The target is ABC-three component system middle component 2, a protein from Actinomycetes, and the sequence shown may be one domain of it. The site spans several helices and adjoining loops, with a mix of nonpolar, polar and charged side chains.

Target sequence: MRLSALDTSFEAELRALIFLFLLDEPTDVDYLACLDTLTVNAHTFGLGQTNVNGTHRLASGELNARTHLMTQALQHMTIQGLVHYTQDNGHGRFDISDEGATLVNRLSTQYATDFFNAALETIERVDDQDTNTLTSFILTAATPGESR

Starting minibinder, 93 residues: SGWTVEELIRYLKDEGLTDEEAMDEVQEMLNELAREAKEEGRPDLSYALDYAFDEFVFFWIVAKKAGGKNPVFLQEKKGAADRLNAVIDEIYS

Predicted starting complex, target first:
């Protein structure tokens, strides 16, 4: 559907592509969804940080929604040739293609630059924590009734 | 202005530029236009222009990688071009 290529689709594809560019290794969709959730809530393109308390109540539903967005974006970008899909022991992983890297290198806006810097900071802060650890962190932060 | 970004790219390629050289020239032109819009008190249009250009580059690369023959990708590129052209027209209005 052409409507799937609207601004929302493009933004999710752009974010996924930037993460893959920075990670520069085959990465699963669940990890990317965790990174997207953390990055968008911690820092938006020049708008400041999202309030963690407000985001906590929606984080688990948000993680599911972002997993869907990342899955659709990665599938579209595989068809578009911007990412490569591989399967290892039943696990699908994606990495950036040469054309995807070319696209990232041509991004010129403050919007793209701000997200690039936020994504880099998130990747550095999560260090080498695995998907299960990040998922648990996000879901714990979303549990209502705990101290802030 | 009656110029579209597609017409400009076509003109530059007819002058002998490669795809990449033509896109570099368009990018330089649009960077100057964005700067001018910001200086004239329209940072909103400057931002919109930069965003629309990145969107156009995205779909231009996708369509080009497919050999310029994939109708879905060509339609996506046309949509992005239309949005970019609309911002250009607004700046000149």
């Amino acid at each position: 559907m052409r409507l799937s290529a609207l601004d929302t689709s493009f933004e999710a594809e752009l974010r996924a592509l930037i993460f893959l560019f920075l990670l520069d290794e085959p990465t699963d969709v669940d990890y990317l969804a965790c990174l997207d959730t953390l990055t968008v809530n911690a820092h938006t393109f020049g708008l400041g940080q999202t309030n963690v308390n407000g985001t906590h109540r929606l984080a688990s539903g948000e993680l599911n929604a972002r997993t869907h967005l990342m899955t659709q974006a990665l599938q579209h970008m595989t068809i578009q040739g911007l990412v490569h899909y591989t399967q290892d022991n039943g696990h699908g992983r994606f990495d950036i293609s040469d054309e995807g890297a070319t696209l990232v290198n041509r991004l010129s806006t403050q919007y793209a630059t701000d997200f690039f810097n936020a994504a880099l900071e998130t990747i550095e802060r999560v260090d080498d924590q695995d998907t299960n650890t990040l998922t648990s962190f996000i879901l714990t932060a979303a549990t209502p009734g705990e101290s802030r | 202005s009656g110029w579209t970004v597609e017409e400009l790219i076509r003109y530059l390629k007819d002058e002998g530029l490669t795809d990449e050289e033509a896109m570099d020239e368009v990018q330089e032109m649009l960077n100057e236009l964005a700067r001018e819009a910001k200086e004239e008190g329209r940072p909103d249009l400057s931002y919109a222009l930069d965003y629309a250009f990145d969107e156009f580059v995205f779909f231009w690369i996708v369509a080009k990688k497919a050999g310029g023959k994939n109708p879905v990708f060509l339609q996506e590129k046309k949509g992005a071009a239309d949005r970019l052209n609309a911002v250009i027209d607004e700046i000149y209005s």

All structures and binding effects here are computed rather than measured. Each trial makes one or two substitutions in the baseline, the best binder so far, and these carry forward only if predicted affinity rises.

## Trial 1: E55M

What happens when E55M replaces a glutamate on binder helix 3 with methionine?

Predicted affinity is far lower, and E55 stays. The glutamate rests against target F10, whereas the variant cannot be placed reliably on the target. Its charge or polarity may matter, but the F10 contact alone does not explain so large a loss.

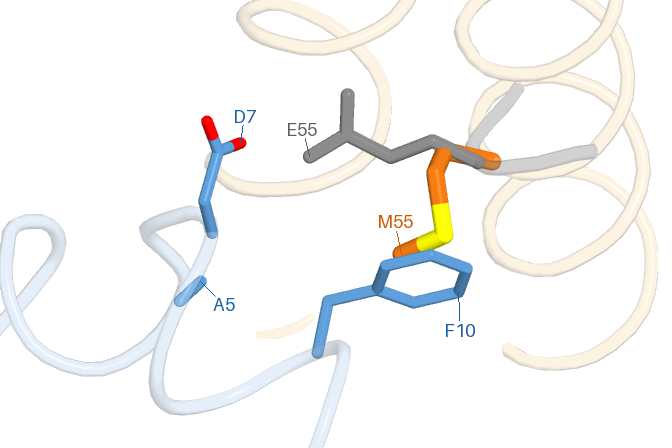
E55M laid onto the earlier pose, with the old side chain gray, the new one orange and target A5, D7 and F10 blue. Throughout, dashed lines are the polar contacts of just the one model drawn; the text follows the consensus of the predictions, so the two can differ.

## Trial 2: M23Y and E76A

How does the binder fare with M23Y on helix 2 and E76A on helix 4?

The predicted effect is negative, so neither is kept. Binder M23 lies against target R106, which the tyrosine only grazes, and alanine loses the faint contact of binder E76 with target Q80. A rigid ring may follow the arginine less well than flexible methionine, though either substitution could be responsible.

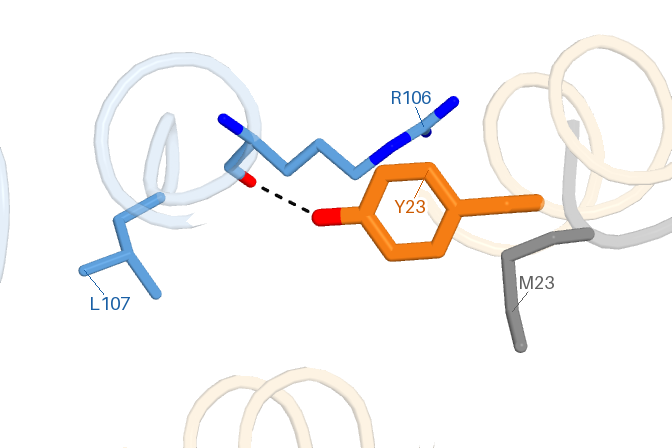
M23Y beside target R106 and L107.

## Trial 3: K65E

K65E reverses a charge on binder helix 3. What follows?

Predicted affinity is lower, and the baseline stands. The lysine contacts target G81 and E99. Glutamate loses G81 and brings its negative charge close to that of E99, making repulsion a likely cause.

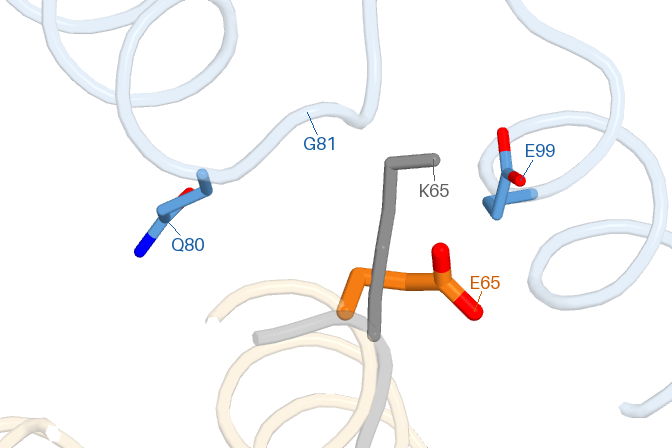
K65E with target Q80, G81 and E99.

## Trial 4: Q75A

Does shortening a side chain on binder helix 4 through Q75A matter?

Predicted affinity is about the same, and Q75 remains. Neither glutamine nor alanine touches the target consistently, which suggests that this position contributes little to the interface.

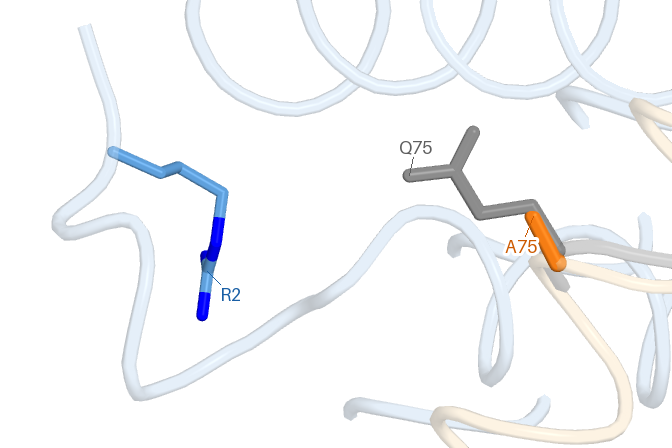
Q75A shown with target R2.

## Trial 5: D24Y

What does D24Y do by exchanging an acid for an aromatic ring on binder helix 2?

It has a negative predicted effect and is dropped. Binder D24 forms a salt bridge with target R106, while the uncharged tyrosine merely brushes it. A hydrogen bond appears between binder E76 and target H76, but apparently cannot make up for the lost charge pair.

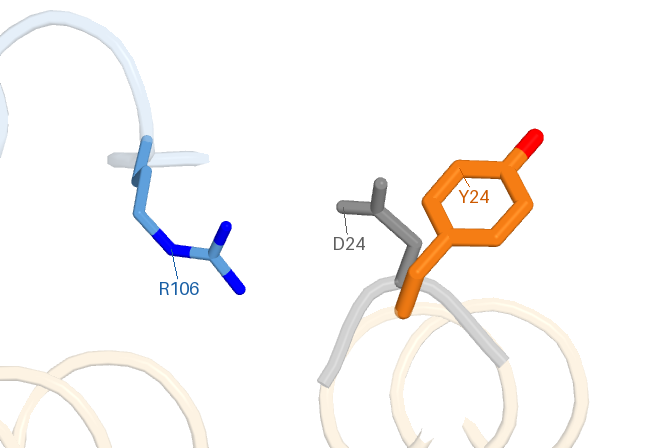
D24Y next to target R106.

## Trial 6: M23Q

M23Q puts a polar side chain of similar length on binder helix 2. How does it compare?

Predicted affinity is lower, so methionine stays. Glutamine preserves the contact with target R106 and even adds a hydrogen bond to it. That bond may not repay the cost of taking an amide out of water, and the arginine's hydrocarbon stem may suit a nonpolar neighbor better.

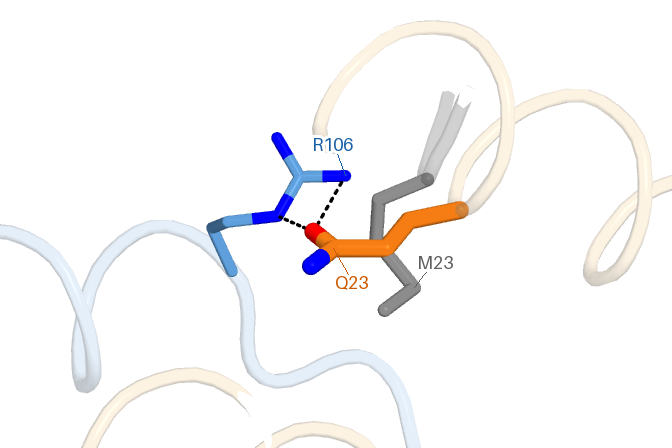
M23Q alongside target R106.

## Trial 7: F53Y and K65R

What comes of combining F53Y and K65R, both conservative substitutions on binder helix 3?

Predicted affinity is higher, and both enter the baseline. Like lysine, binder R65 contacts target G81 and E99, but it adds a hydrogen bond to the G81 backbone and a salt bridge with E99. Binder F53 skims target S108, and Y53 skims both S108 and R106. Binder D54 also settles against target S108. Arginine's broad charged group offers a plausible explanation, but the paired trial cannot assign credit.

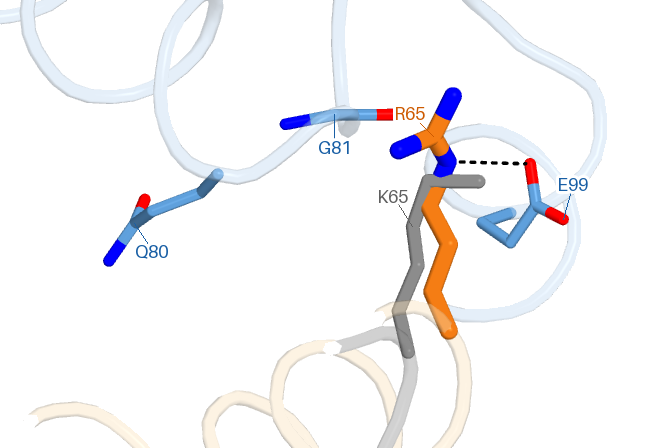
K65R with target Q80, G81 and E99.

## Trial 8: F58I

F58I trades one hydrophobic side chain for another on binder helix 3. What is the result?

The predicted effect is strongly negative, and F58 is retained. Its ring sits among target F10, E13, Q80, L82 and L103, of which isoleucine reaches only F10 and L103. Binder R65 also loses its hydrogen bond to the target G81 backbone. A shorter side chain that branches near the backbone probably fits this pocket poorly.

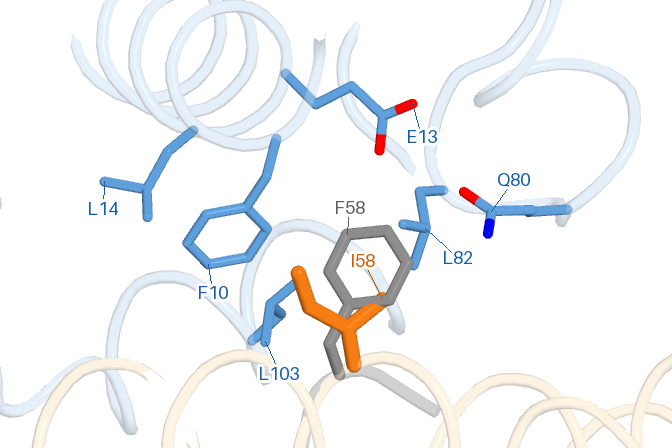
F58I among target F10, E13, L14, Q80, L82 and L103.

## Trial 9: Y51I

How does Y51I, replacing a tyrosine on binder helix 3 with isoleucine, turn out?

Predicted affinity is higher, so I51 joins the baseline. It keeps the tyrosine's contacts with target F10 and E11 and adds Y111. Elsewhere, binder E20 trades a backbone hydrogen bond for a salt bridge with target R106, and binder Q27 and Y47 gain hydrogen bonds to target S108 and D114, respectively. Binder M23 loses contact with target R106, and binder D54 loses its bond to the target S108 backbone. The smaller side chain may let the whole interface reseat.

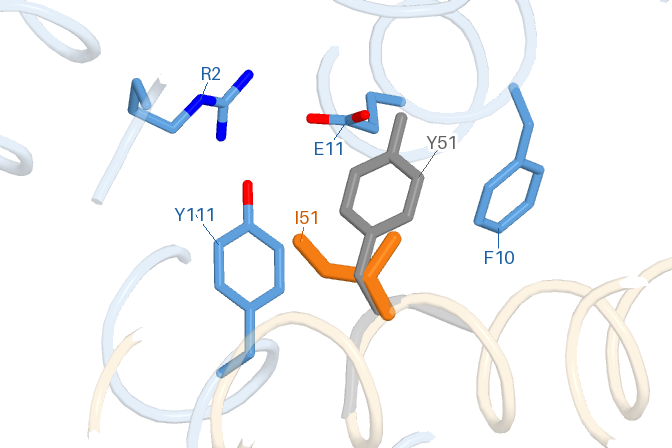
Y51I with target R2, F10, E11 and Y111, the old binder laid onto the new pose.

## Trial 10: D44K and F73L

What if the binder takes D44K on helix 3 together with F73L on helix 4?

The predicted effect is roughly neutral, and neither is adopted. Lysine loses the marginal contact of binder D44 with target M1, and leucine only grazes target Q80, where binder F73 rested. Binder W60 gains contact with target R106, while binder E20 loses its salt bridge to that arginine and binder E76 its hydrogen bond to target H76. These shifts may be minor or may cancel.

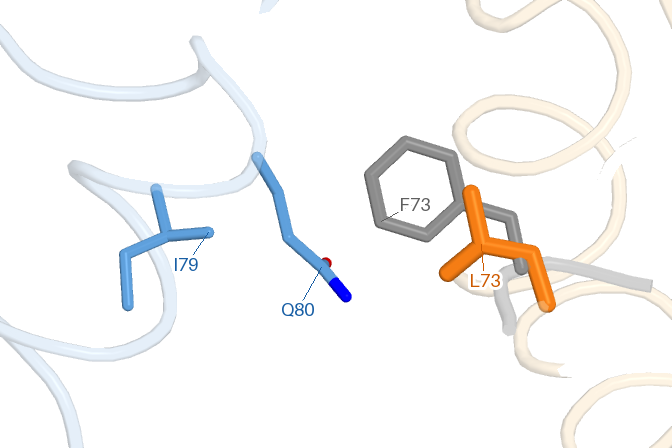
F73L near target I79 and Q80.

## Trial 11: F58M

F58M replaces the ring on binder helix 3 with an unbranched, sulfur-containing chain. How does the design respond?

Predicted affinity is essentially unchanged, leaving F58 in place. Methionine keeps target L82 and L103 and adds L14, but gives up F10, E13, M77 and Q80. Nearby, binder I51 and D54 leave target F10 as binder F59 meets it, binder D54 gains target L14, and binder I61 loses target L103. Methionine's length and flexibility may let it fill the pocket in a way isoleucine cannot.

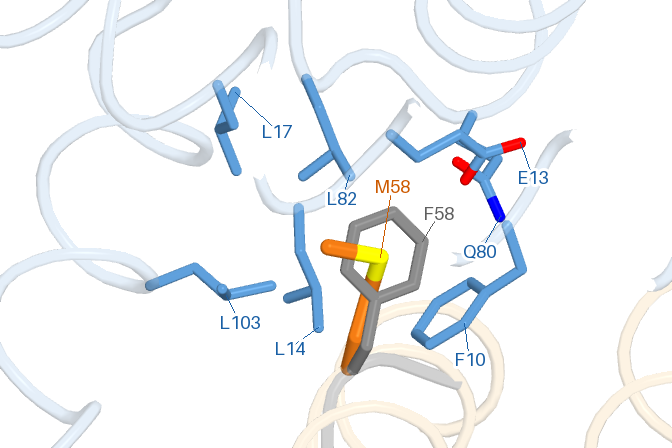
F58M among target F10, L14, Q80, L82 and L103.

## Trial 12: Q27H

What is the effect of Q27H, which swaps an amide for an imidazole on binder helix 2?

Predicted affinity is lower, and Q27 stays. Histidine keeps the glutamine's hydrogen bond to target S108 and lies against that residue, while binder Y53 gains contact with target T109. These contacts do not account for the decline.

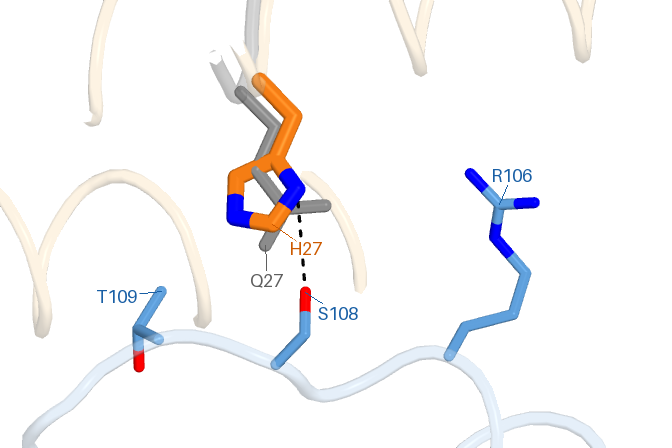
Q27H with target R106, S108 and T109.

## Trial 13: Y53L

Y53L makes an aromatic position on binder helix 3 aliphatic. Where does that leave the design?

The predicted effect is positive, and L53 is carried forward. Leucine nestles against target T109, which tyrosine hardly reaches. Binder Q27 gains hydrogen bonds to the side chain and backbone of target R106, and binder N31 gains one to the target S108 backbone. Binder Y47 and D50 lose theirs to target D114 and the Q110 backbone, respectively. The compact leucine may help binder helix 2 settle against this target loop.

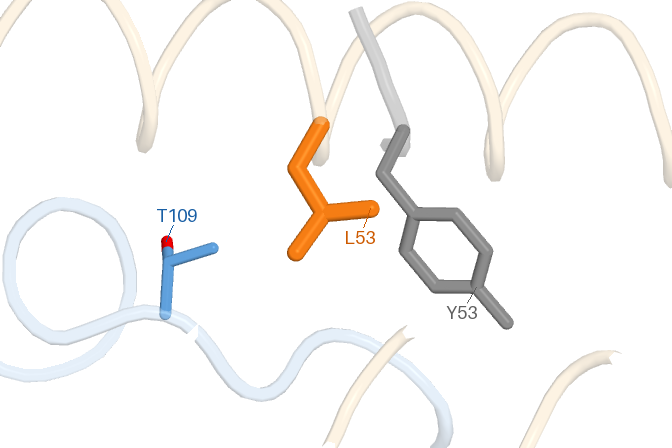
Y53L beside target T109.

## Trial 14: F58D and F59L

What happens when F58D and F59L replace adjacent rings on binder helix 3?

Predicted affinity is much lower, and both are discarded. In the baseline, binder F58 contacts target F10, E13, M77, Q80, L82 and L103, while binder F59 only brushes target F10, E13, H76 and Q80. The variant has no dependable modelled placement. Charge in the pocket is a suspect, though this trial cannot separate the substitutions.

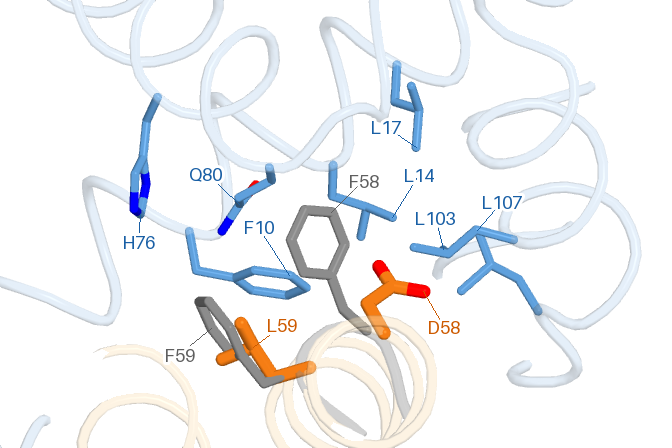
F58D and F59L laid onto the earlier pose, with target F10, L14, H76, Q80 and L103.

## Trial 15: F58D

What does F58D do alone, with binder F59 intact?

The predicted effect is strongly negative, so the baseline holds. With aspartate replacing the ring, the binder again lacks a reliable position on the target, so F59L is not needed for a large loss. A short, charged side chain probably leaves the pocket unfilled and is costly to bury near target F10, L82, L103 and the acidic E13.

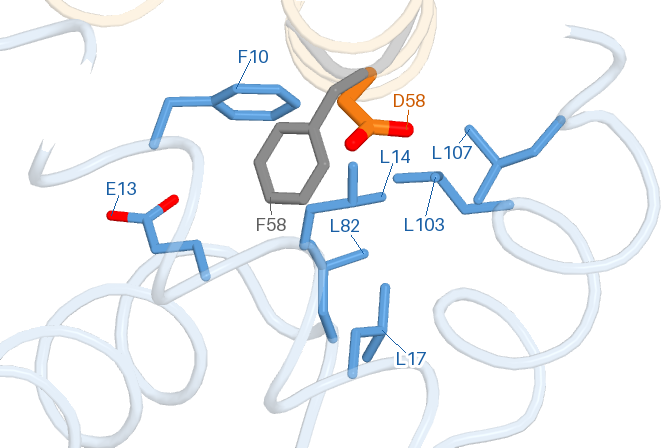
F58D laid onto the earlier pose, with target F10, E13, L14, L82 and L103.

## Trial 16: F58W and R65K

On binder helix 3, F58W enlarges the ring and R65K restores lysine. How does the pair perform?

Predicted affinity stays about level, and neither is kept. Tryptophan retains target F10, E13, M77, L82 and L103, extends to L14 and L17, and hydrogen-bonds to Q80. Lysine contacts target E99, as does binder R65, which shows no salt bridge in this baseline. The pocket seems to have room for a larger ring, although opposing effects could be cancelling.

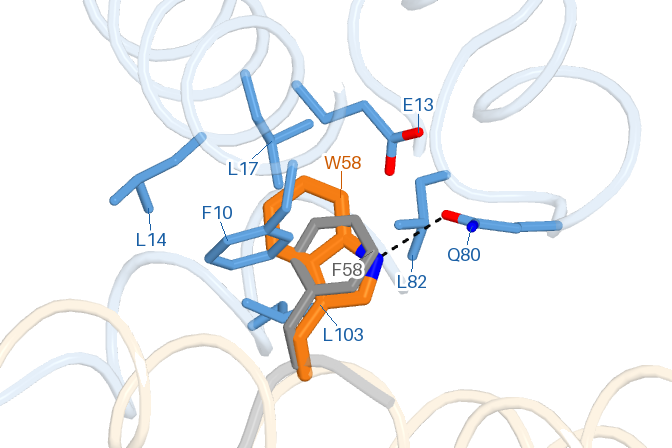
F58W among target F10, E13, L14, L17, Q80, L82 and L103.

## Trial 17: D54M

What results when D54M replaces an acid on binder helix 3 with a longer, nonpolar chain?

Predicted affinity is lower, and D54 remains. Methionine keeps the contacts with target F10, L14, L107 and T109 and adds Y111 and A112, but loses the aspartate's hydrogen bond to T109. Target R106 also loses a hydrogen bond from binder Q27 and its contact with binder W60. The added packing seems not to repay these losses.

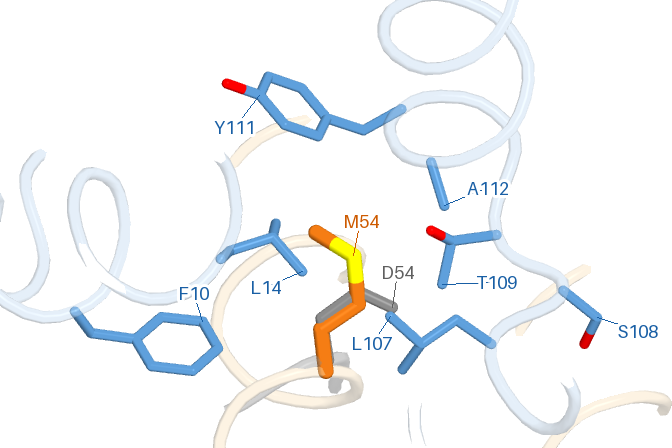
D54M with target F10, L14, L107, T109, Y111 and A112.

## What the target wants

The best design is that of trial 13, which differs from the start by Y51I, F53L and K65R. Its predicted affinity is far higher, and its interface is modelled with confidence.

Final sequence: SGWTVEELIRYLKDEGLTDEEAMDEVQEMLNELAREAKEEGRPDLSYALDIALDEFVFFWIVAKRAGGKNPVFLQEKKGAADRLNAVIDEIYS

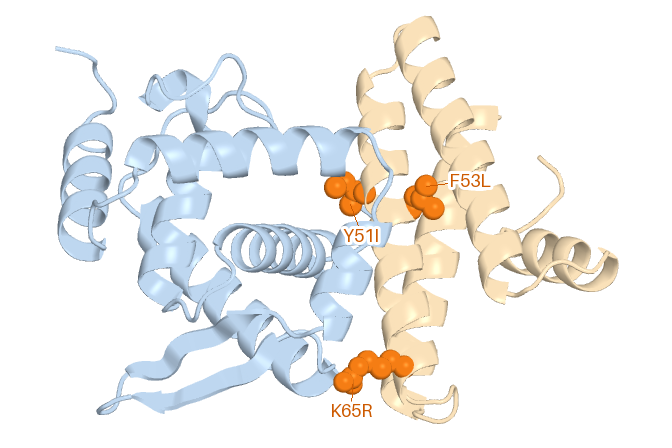
The final complex, with the target pale blue, the binder pale orange and the side chains of Y51I, F53L and K65R as orange spheres.

The predictions favor an interface carried by binder helix 3, with position 58 filling the pocket around target F10, L82 and L103. Phenylalanine suits it, methionine does about as well, and so does tryptophan when paired with R65K. Smaller aliphatic side chains are preferred to tyrosine nearby, with binder I51 against target F10, E11 and Y111, and binder L53 against target T109.

Around this core, the predictions favor specific polar residues. Binder D54 hydrogen-bonds to target T109, and binder E55 is worth keeping although its role is unclear. Binder position 65 suits a positive charge facing target E99, though arginine is never compared with lysine in isolation. On binder helix 2, flexible nonpolar M23, acidic D24 and the amide of Q27 gather around target R106.

The predictions weigh most heavily against aspartate or isoleucine at binder position 58 and methionine at 55. They also disfavor glutamate at 65, methionine at 54, tyrosine at 24, glutamine at 23 and histidine at 27, even though several of these add contacts.